# Nanobody variants against PTS glucitol/sorbitol transporter subunit IIA

The target is PTS glucitol/sorbitol transporter subunit IIA from Bacillales.

Target sequence: MKSIVTQIGEMALQFEDERVIVFFGPKAPKELRDISIIHESEVAFDGTLLQPNHHLLFGDQVYNITLVGTEAASNFAELGHISVYFSEPPVEILPGAVYVQPYRWPKLELGMTIEIR

Starting nanobody (VHH), numbered sequentially along the chain: QLQLVESGGGLVQAGGSLRLSCTASGRAIYMGWFRQGPGKEREFVASILVVTDSTYYADSVKGRFTISRDNAKNTLYLQMNSLKSEDTAVYYCAKSNAFDIKGPYLTPSYVEVWGKGTRVTVSS

Modelled complex:
């Protein structure tokens, strides 16, 4: 699964202390676009690769997926939406979240490739 | 690790007003208030999308309750007017940076941090 960053919301990268980045496809609700990384794919979004021990890549920056919320795959398939946490998963993981390692805050820029494999 | 501290609950006569406060650490995409009445499930009251200050209210409180924030104090408020006996509940402050795009954005399963609650009792 590959997509391209097409917009970076004004506040999308301001939650470093909270360790979360929100991703949406092009159908993102208007009020949420300012807090989101917007990405697009020529094929339909496919959430089936969002699984523990699969990888999320931002350009050459590689992250291991540690845990996946129960709604993350379907949200991704429908809307390109996930909330990616660069942190240890809590006891009760959020249904729409994807938790990754390392906890290193990524660099994200327009035109960057996002890949799940 | 993150804490939400509510205050402002108490006993009030029907028709009266209360203002709840919630002091938070850290930033949030959504903050809000939930409540749990005796023998009931925790239910949504109001939320605010922090970046735009867009507000959302349950139908049962619309027009009577106002959610607001003070960014300088990192404090969330719930102004409750025209209180009814049905408003008797423990009120919980909530925050999250995830949200339920398929339903109301802030739902109990999407809350990252709950406060410990403040009791509001509305006497007739």
């Amino acid at each position: 699964m590959k997509s391209i960053v097409t917009q970076i919301g004004e506040m999308a990268l301001q939650f470093e202390d909270e360790r979360v980045i929100v991703f949406f496809g092009p159908k993102a609700p208007k009020e949420l676009r300012d807090i989101s990384i917007i990405h697009e794919s020529e094929v339909a979004f496919d959430g089936t690769l969002l699984q523990p021990n699969h990888h999320l890549l931002f350009g050459d920056q590689v992250y291991n997926i540690t845990l996946v919320g129960t709604e993350a795959a379907s949200n991704f398939a429908e809307l390109g939406h996930i909330s990616v946490y660069f942190s240890e998963p809590p006891v009760e993981i959020l249904p729409g979240a994807v938790y990754v390692q390392p906890y290193r805050w990524p660099k994200l820029e327009l035109g960057m490739t996002i890949e799940i494999r | 690790q993150l804490q939400l501290v509510e205050s402002g609950g108490g006993l009030v006569q029907a028709g009266g007003s209360l203002r709840l406060s919630c002091t938070a650490s850290g930033r949030a995409i959504y903050m809000g208030w939930f409540r749990q009445g005796p023998g009931k499930e925790r239910e949504f009251v109001a939320s605010i999308l922090v970046v735009t200050d867009s507000t959302y209210y349950a139908d049962s409180v619309k027009g009577r309750f106002t959610i607001s924030r003070d960014n300088a104090k990192n404090t969330l408020y719930l102004q409750m007017n025209s209180l009814k006996s049905e408003d008797t509940a423990v009120y919980y402050c909530a925050k999250s940076n995830a949200f339920d795009i398929k339903g109301p954005y802030l739902t109990p399963s999407y809350v990252e941090v709950w406060g410990k609650g403040t009791r509001v009792t509305v006497s007739s």

All structures and binding outcomes here are computed predictions, untested by experiment.

## 1. Y110→R, E112→D

With Y110→R and E112→D in the binder's CDR3 loop, predicted binding is greatly reduced, and the starting sequence remains the baseline. Originally, Y110 rests against target P95, while E112 hydrogen-bonds to target Y85 and lies against Y85 and L94. The variant cannot be placed reliably on the target. Arginine lacks a ring to stack on proline, and aspartate has less reach than glutamate, so either mutation could be responsible.

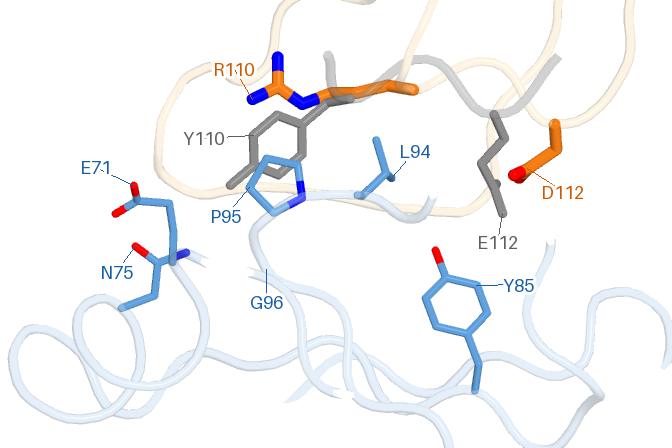
Y110→R and E112→D near target Y85, L94 and P95, with old side chains in gray, new ones in orange and target residues in blue. Only one of the repeated predictions is pictured each time, with dashes for its possible hydrogen bonds; the text follows the consensus of the predictions, so the two can differ.

## 2. V111→Y

The single CDR3 mutation V111→Y sharply decreases predicted affinity and is dropped. Valine only grazes target L94, yet the tyrosine design has no dependable bound structure. That marginal contact does not explain the loss, although the large ring might disturb the neighbouring binder residues Y110 and E112.

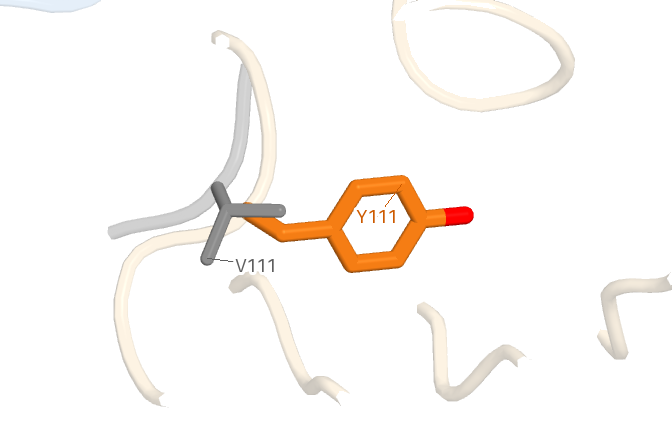
V111→Y, with no target residue close enough to be drawn.

## 3. L49→I, Y110→A

Pairing L49→I in CDR2 with Y110→A makes the modelled interface deteriorate severely, so the baseline stands. L49 normally lies against target E31 and L32, and Y110 against target P95, but the variant's binding position is uncertain. Isoleucine branches closer to the backbone than leucine, and alanine removes the aromatic ring. Either could spoil the fit.

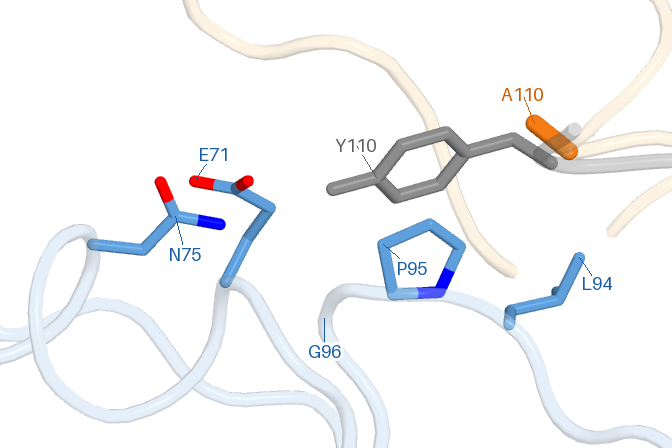
Y110→A beside target E71, N75, L94, P95 and G96.

## 4. F99→I

F99→I in CDR3 greatly improves predicted binding, and this design becomes the baseline. Phenylalanine occupies a largely hydrophobic patch formed by target V22, F24, L32, I35 and H81. Isoleucine keeps these partners except I35, so the gain does not come from reaching new residues. A compact, branched side chain probably fits the patch more comfortably than a broad, rigid ring.

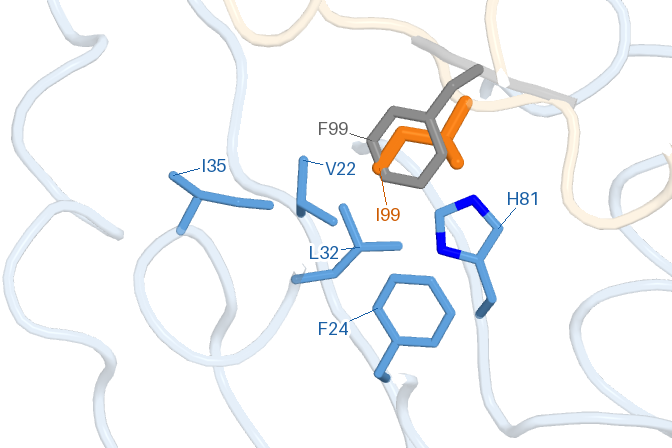
F99→I among target V22, F24, L32, I35 and H81.

## 5. Y30→T, L49→D, A98→V, G103→I

This design combines Y30→T, L49→D, A98→V and G103→I, and predicted affinity decreases steeply. None is kept. In CDR1, T30 loses the tyrosine's contact with target L32, while D49 only skims target E31 and L32. V98 adds target Y85 and G96 to its L94 contact, and position 103 stays unengaged.

Elsewhere, R27 loses its hydrogen bond to the target Q14 backbone and its packing against E18, and I99 loses target V22. Placing an acid beside target E31 is a plausible cause, though it is not tested alone.

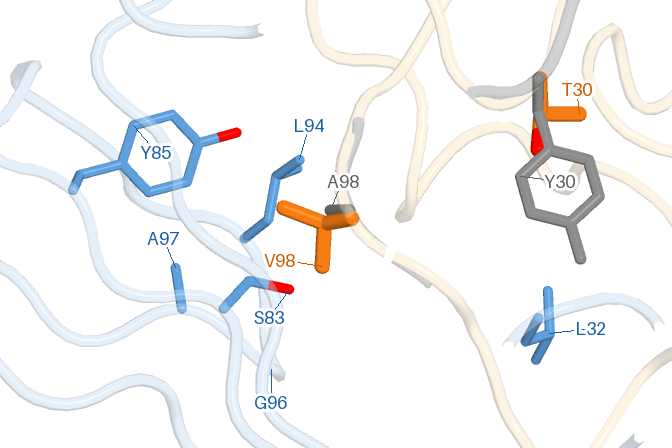
A98→V and Y30→T with target L32, Y85, L94 and G96.

## 6. I101→V

After I101→V in CDR3, predicted binding is essentially unchanged, and the baseline keeps isoleucine. Both side chains touch target F24, N75, L79 and H81, although binder I99 loses target F24 in the variant. The site appears to tolerate a slightly smaller residue that is still branched and nonpolar.

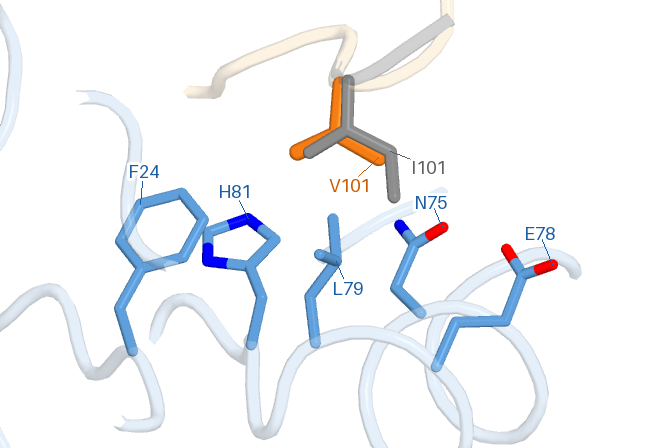
I101→V beside target F24, N75, E78, L79 and H81.

## 7. I99→W

The modelled interface deteriorates markedly with I99→W, which is set aside. Tryptophan keeps target F24, L32 and H81 but loses V22. Packing also disappears between binder R27 and target Q14, binder N97 and target F15, and binder I101 and target F24. Together with design 4, this suggests that aromatic bulk at 99 keeps the binder from seating well.

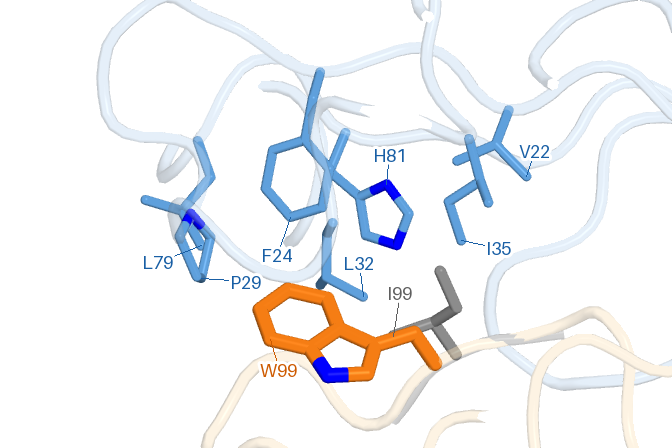
I99→W among target V22, F24, L32, I35 and H81.

## 8. R27→K, Y30→K, T52→N, I99→L

Together, R27→K, Y30→K, T52→N and I99→L reduce predicted binding, leaving the baseline as it is. In CDR1, K27 preserves arginine's hydrogen bond to the target Q14 backbone but not the one to its side chain. K30 loses target L32, N52 draws back from target E31, and N97 loses target F15.

L99 retains only target L32 from the hydrophobic patch, hinting that shape matters here as well as size. A new salt bridge from binder K102 to target E78 does not offset the combined losses.

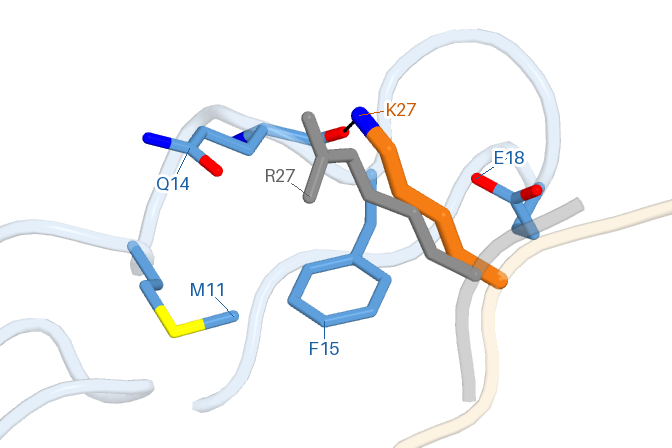
R27→K next to target M11, Q14, F15 and E18.

## 9. T52→D, E112→R

T52→D with E112→R causes a large decrease in predicted affinity, and neither carries forward. D52 makes only glancing contact with target E31, perhaps because the acids repel. R112 gives up the hydrogen bond to target Y85, instead bonding to the target E92 backbone and lying against P90 and L94. Binder N97 trades target F15 for E18, and I99 loses target F24. Arginine's new contacts may be a poor substitute for Y85, but the two mutations' effects cannot be separated.

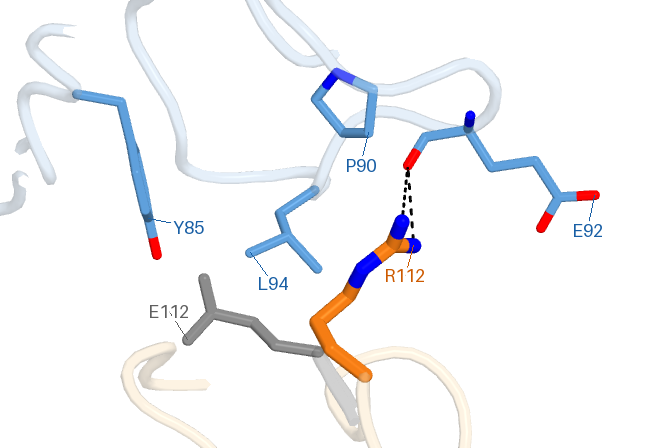
E112→R with target Y85, P90, E92 and L94.

## 10. E112→S

On its own, E112→S strongly reduces predicted binding, so glutamate stays. Serine loses both the hydrogen bond and the packing with target Y85 and scarcely reaches L94, while binder N97 gains target E18. This design isolates position 112, which seems to need a hydrogen-bond acceptor on a side chain long enough to reach the tyrosine hydroxyl.

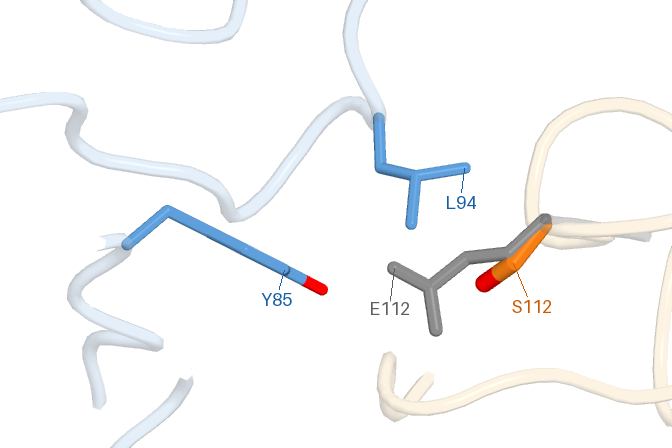
E112→S beside target Y85 and L94.

## 11. R27→H, Y56→F, N97→H, K102→R

When R27→H, Y56→F, N97→H and K102→R are combined, the modelled interface deteriorates drastically, and all are discarded. In the baseline, R27 hydrogen-bonds to target Q14, Y56 brushes target E31, N97 sits against target F15 and V20, and K102 forms a salt bridge with target E71. No trustworthy complex emerges for the variant. Histidine may be too short at 27 or too bulky at 97, but the cause is unresolved.

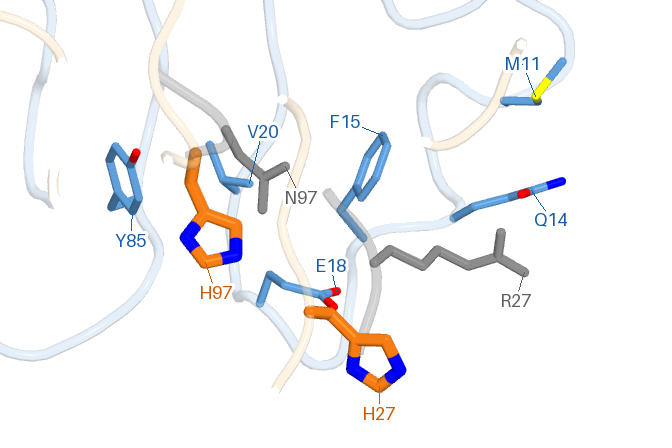
N97→H and R27→H near target Q14, F15, E18 and V20.

## 12. D100→N, Y105→R

Predicted affinity increases with D100→N and Y105→R in CDR3, and both join I99 in the baseline. Y105 only lightly touches target P29, E31 and L32, whereas R105 forms a salt bridge with E31. Position 100 has no stable contact before or after. Binder K102 gains a hydrogen bond to target S74, and I99 loses target F24. Both mutations make the loop more positive, which may suit this glutamate-rich surface.

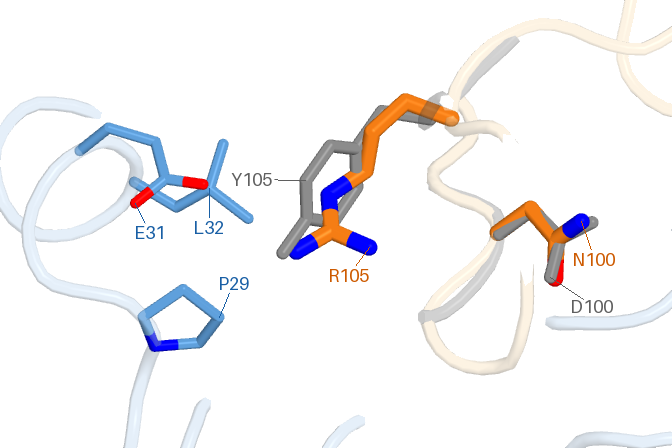
Y105→R and D100→N with target P29, E31 and L32.

## 13. A28→I, L49→R, I101→H, Y110→T

The set A28→I, L49→R, I101→H and Y110→T leaves predicted binding much reduced and is not retained. A28 is marginal to target F15, but L49 lies against target E31 and L32, I101 against the target patch around F24 and L79, and Y110 against target P95. The variant has no reliable docking position. Swapping several packing residues for charged or polar ones probably removes too much hydrophobic contact.

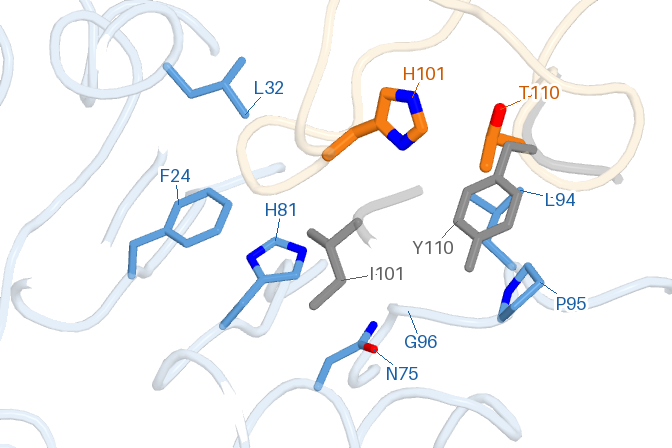
I101→H and Y110→T overlaid on the baseline pose, near target F24, N75, H81 and P95.

## 14. I101→P

With I101→P, the modelled interface deteriorates substantially, and isoleucine remains. Proline touches the same target residues, F24, N75, L79 and H81, but the surroundings shift. Binder N97 loses target V20, K102 exchanges its hydrogen bond to target S74 for a salt bridge with E78, R105 loses its bridge to target E31, and I99 gains target I35. Since valine is tolerated here, proline's constraint on the loop backbone is a likelier cause than its smaller size.

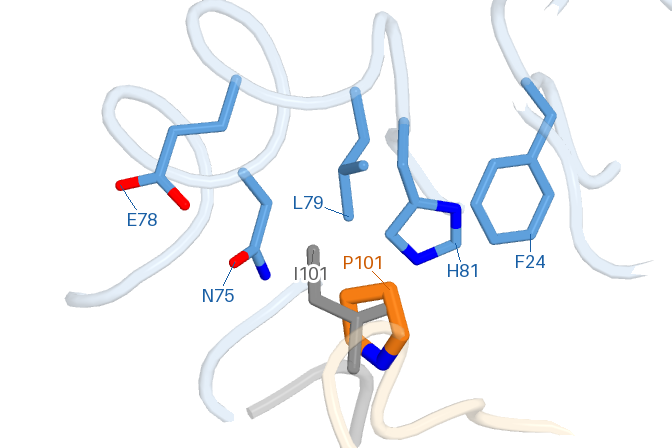
I101→P among target F24, N75, E78, L79 and H81.

## 15. R27→L, A98→R, R105→K, Y110→F

Introducing R27→L, A98→R, R105→K and Y110→F decreases predicted affinity greatly, so the baseline holds. The bound arrangement is too uncertain to assign new contacts. Leucine cannot reproduce R27's side-chain hydrogen bonds to target Q14, and arginine may crowd the spot where A98 meets target L94. The mutations at 105, facing target E31, and 110, facing target P95, are more conservative but could also contribute.

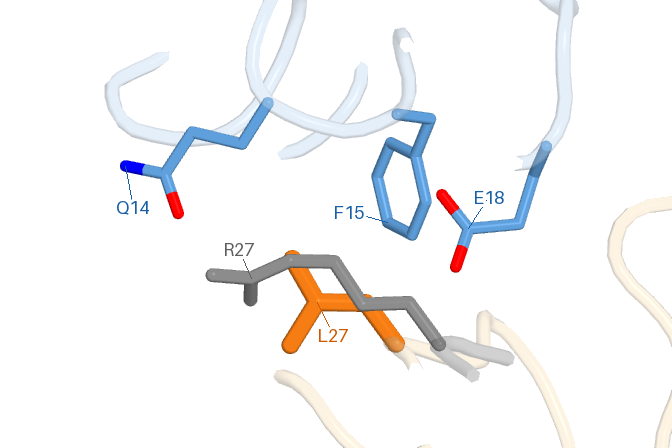
R27→L beside target Q14, F15 and E18.

## 16. T52→S, D53→G, G103→A, P108→E

With T52→S and D53→G in CDR2 and G103→A and P108→E in CDR3, the modelled interface improves, and all four enter the baseline. Where T52 hardly reaches target E31, S52 rests against it and donates a hydrogen bond, and binder S54 now bonds to E31 too. Positions 53, 103 and 108 have no lasting target contact in either design.

Meanwhile, V51 loses target M11, K102 its bond to target S74, and R105 its salt bridge with target E31. Glycine at 53 may help the serines approach by removing a negative charge and loosening the loop, though no mutation can be credited individually.

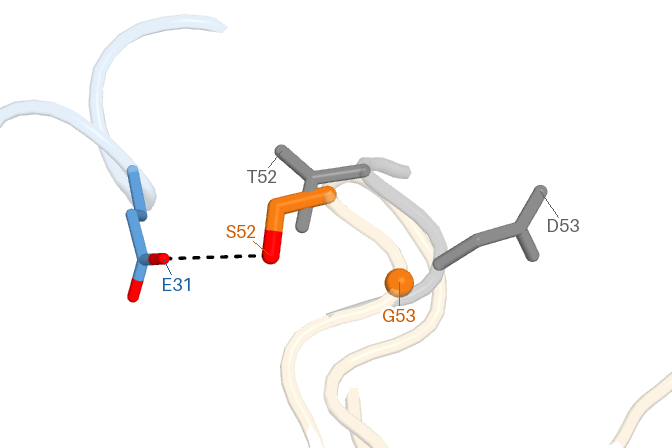
T52→S and D53→G near target E31.

## 17. R27→Q, I101→Q

Predicted binding is reduced by R27→Q and I101→Q, and neither is kept. Q27 holds on to the target Q14 backbone, F15 and E18, but loses the side-chain hydrogen bond and packing with Q14. Q101 gains hydrogen bonds to target E78 and H81 while losing F24. The added polar contacts apparently do not repay what is lost across the two sites.

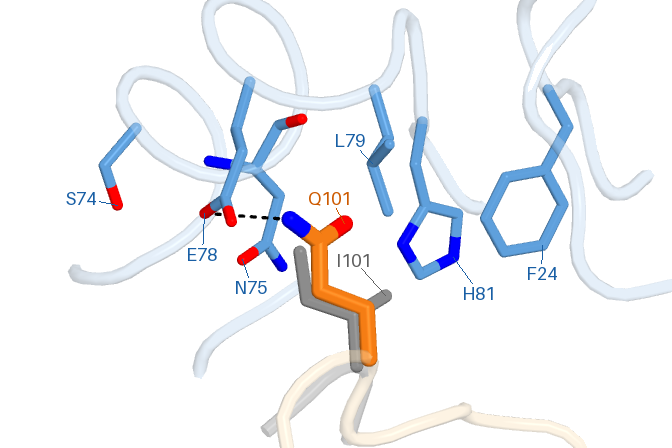
I101→Q with target F24, N75, E78, L79 and H81.

## The best design and what the target wants

Design 16 ranks best, with predicted binding greatly improved over the start. It carries T52→S, D53→G, F99→I, D100→N, G103→A, Y105→R and P108→E.

Final sequence: QLQLVESGGGLVQAGGSLRLSCTASGRAIYMGWFRQGPGKEREFVASILVVSGSTYYADSVKGRFTISRDNAKNTLYLQMNSLKSEDTAVYYCAKSNAINIKAPRLTESYVEVWGKGTRVTVSS

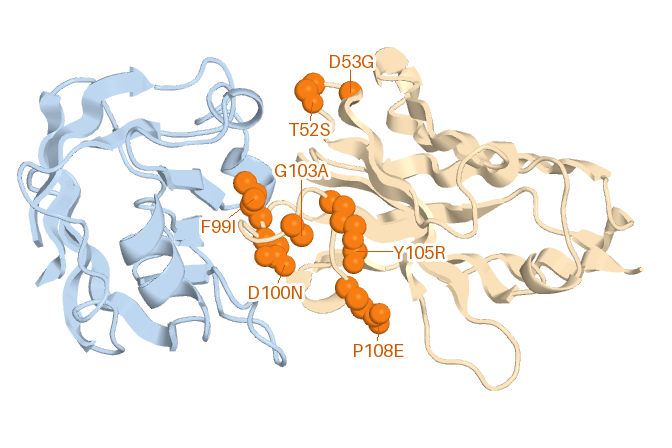
The whole final complex, with the target in pale blue, the binder in pale orange and side chains that differ from the start as orange spheres.

The predictions favor compact, branched hydrophobic side chains at the centre of the interface: isoleucine at binder position 99, against target V22, F24, L32 and H81, and isoleucine or valine at 101, against target F24, N75, L79 and H81. They also favor glutamate at 112, which reaches target Y85. These preferences rest on single mutations and are the best supported.

Evidence for the surrounding positions comes from combined mutations. It favors arginine at 27 for bonding to target Q14, leucine at 49 against target E31 and L32, and tyrosine at 110, which lies on target P95 and, in the final model, hydrogen-bonds to E71. Target E31 appears to prefer hydrogen-bond donors, such as serines at 52 and 54, or a positive partner. Binder N97 and A98 add close packing, and K102 pairs with target E78.

The predictions disfavor aromatic rings at 99, proline at 101, tyrosine at 111 and a short side chain at 112. Less certainly, they also disfavor acids at 49 or 52, next to target E31.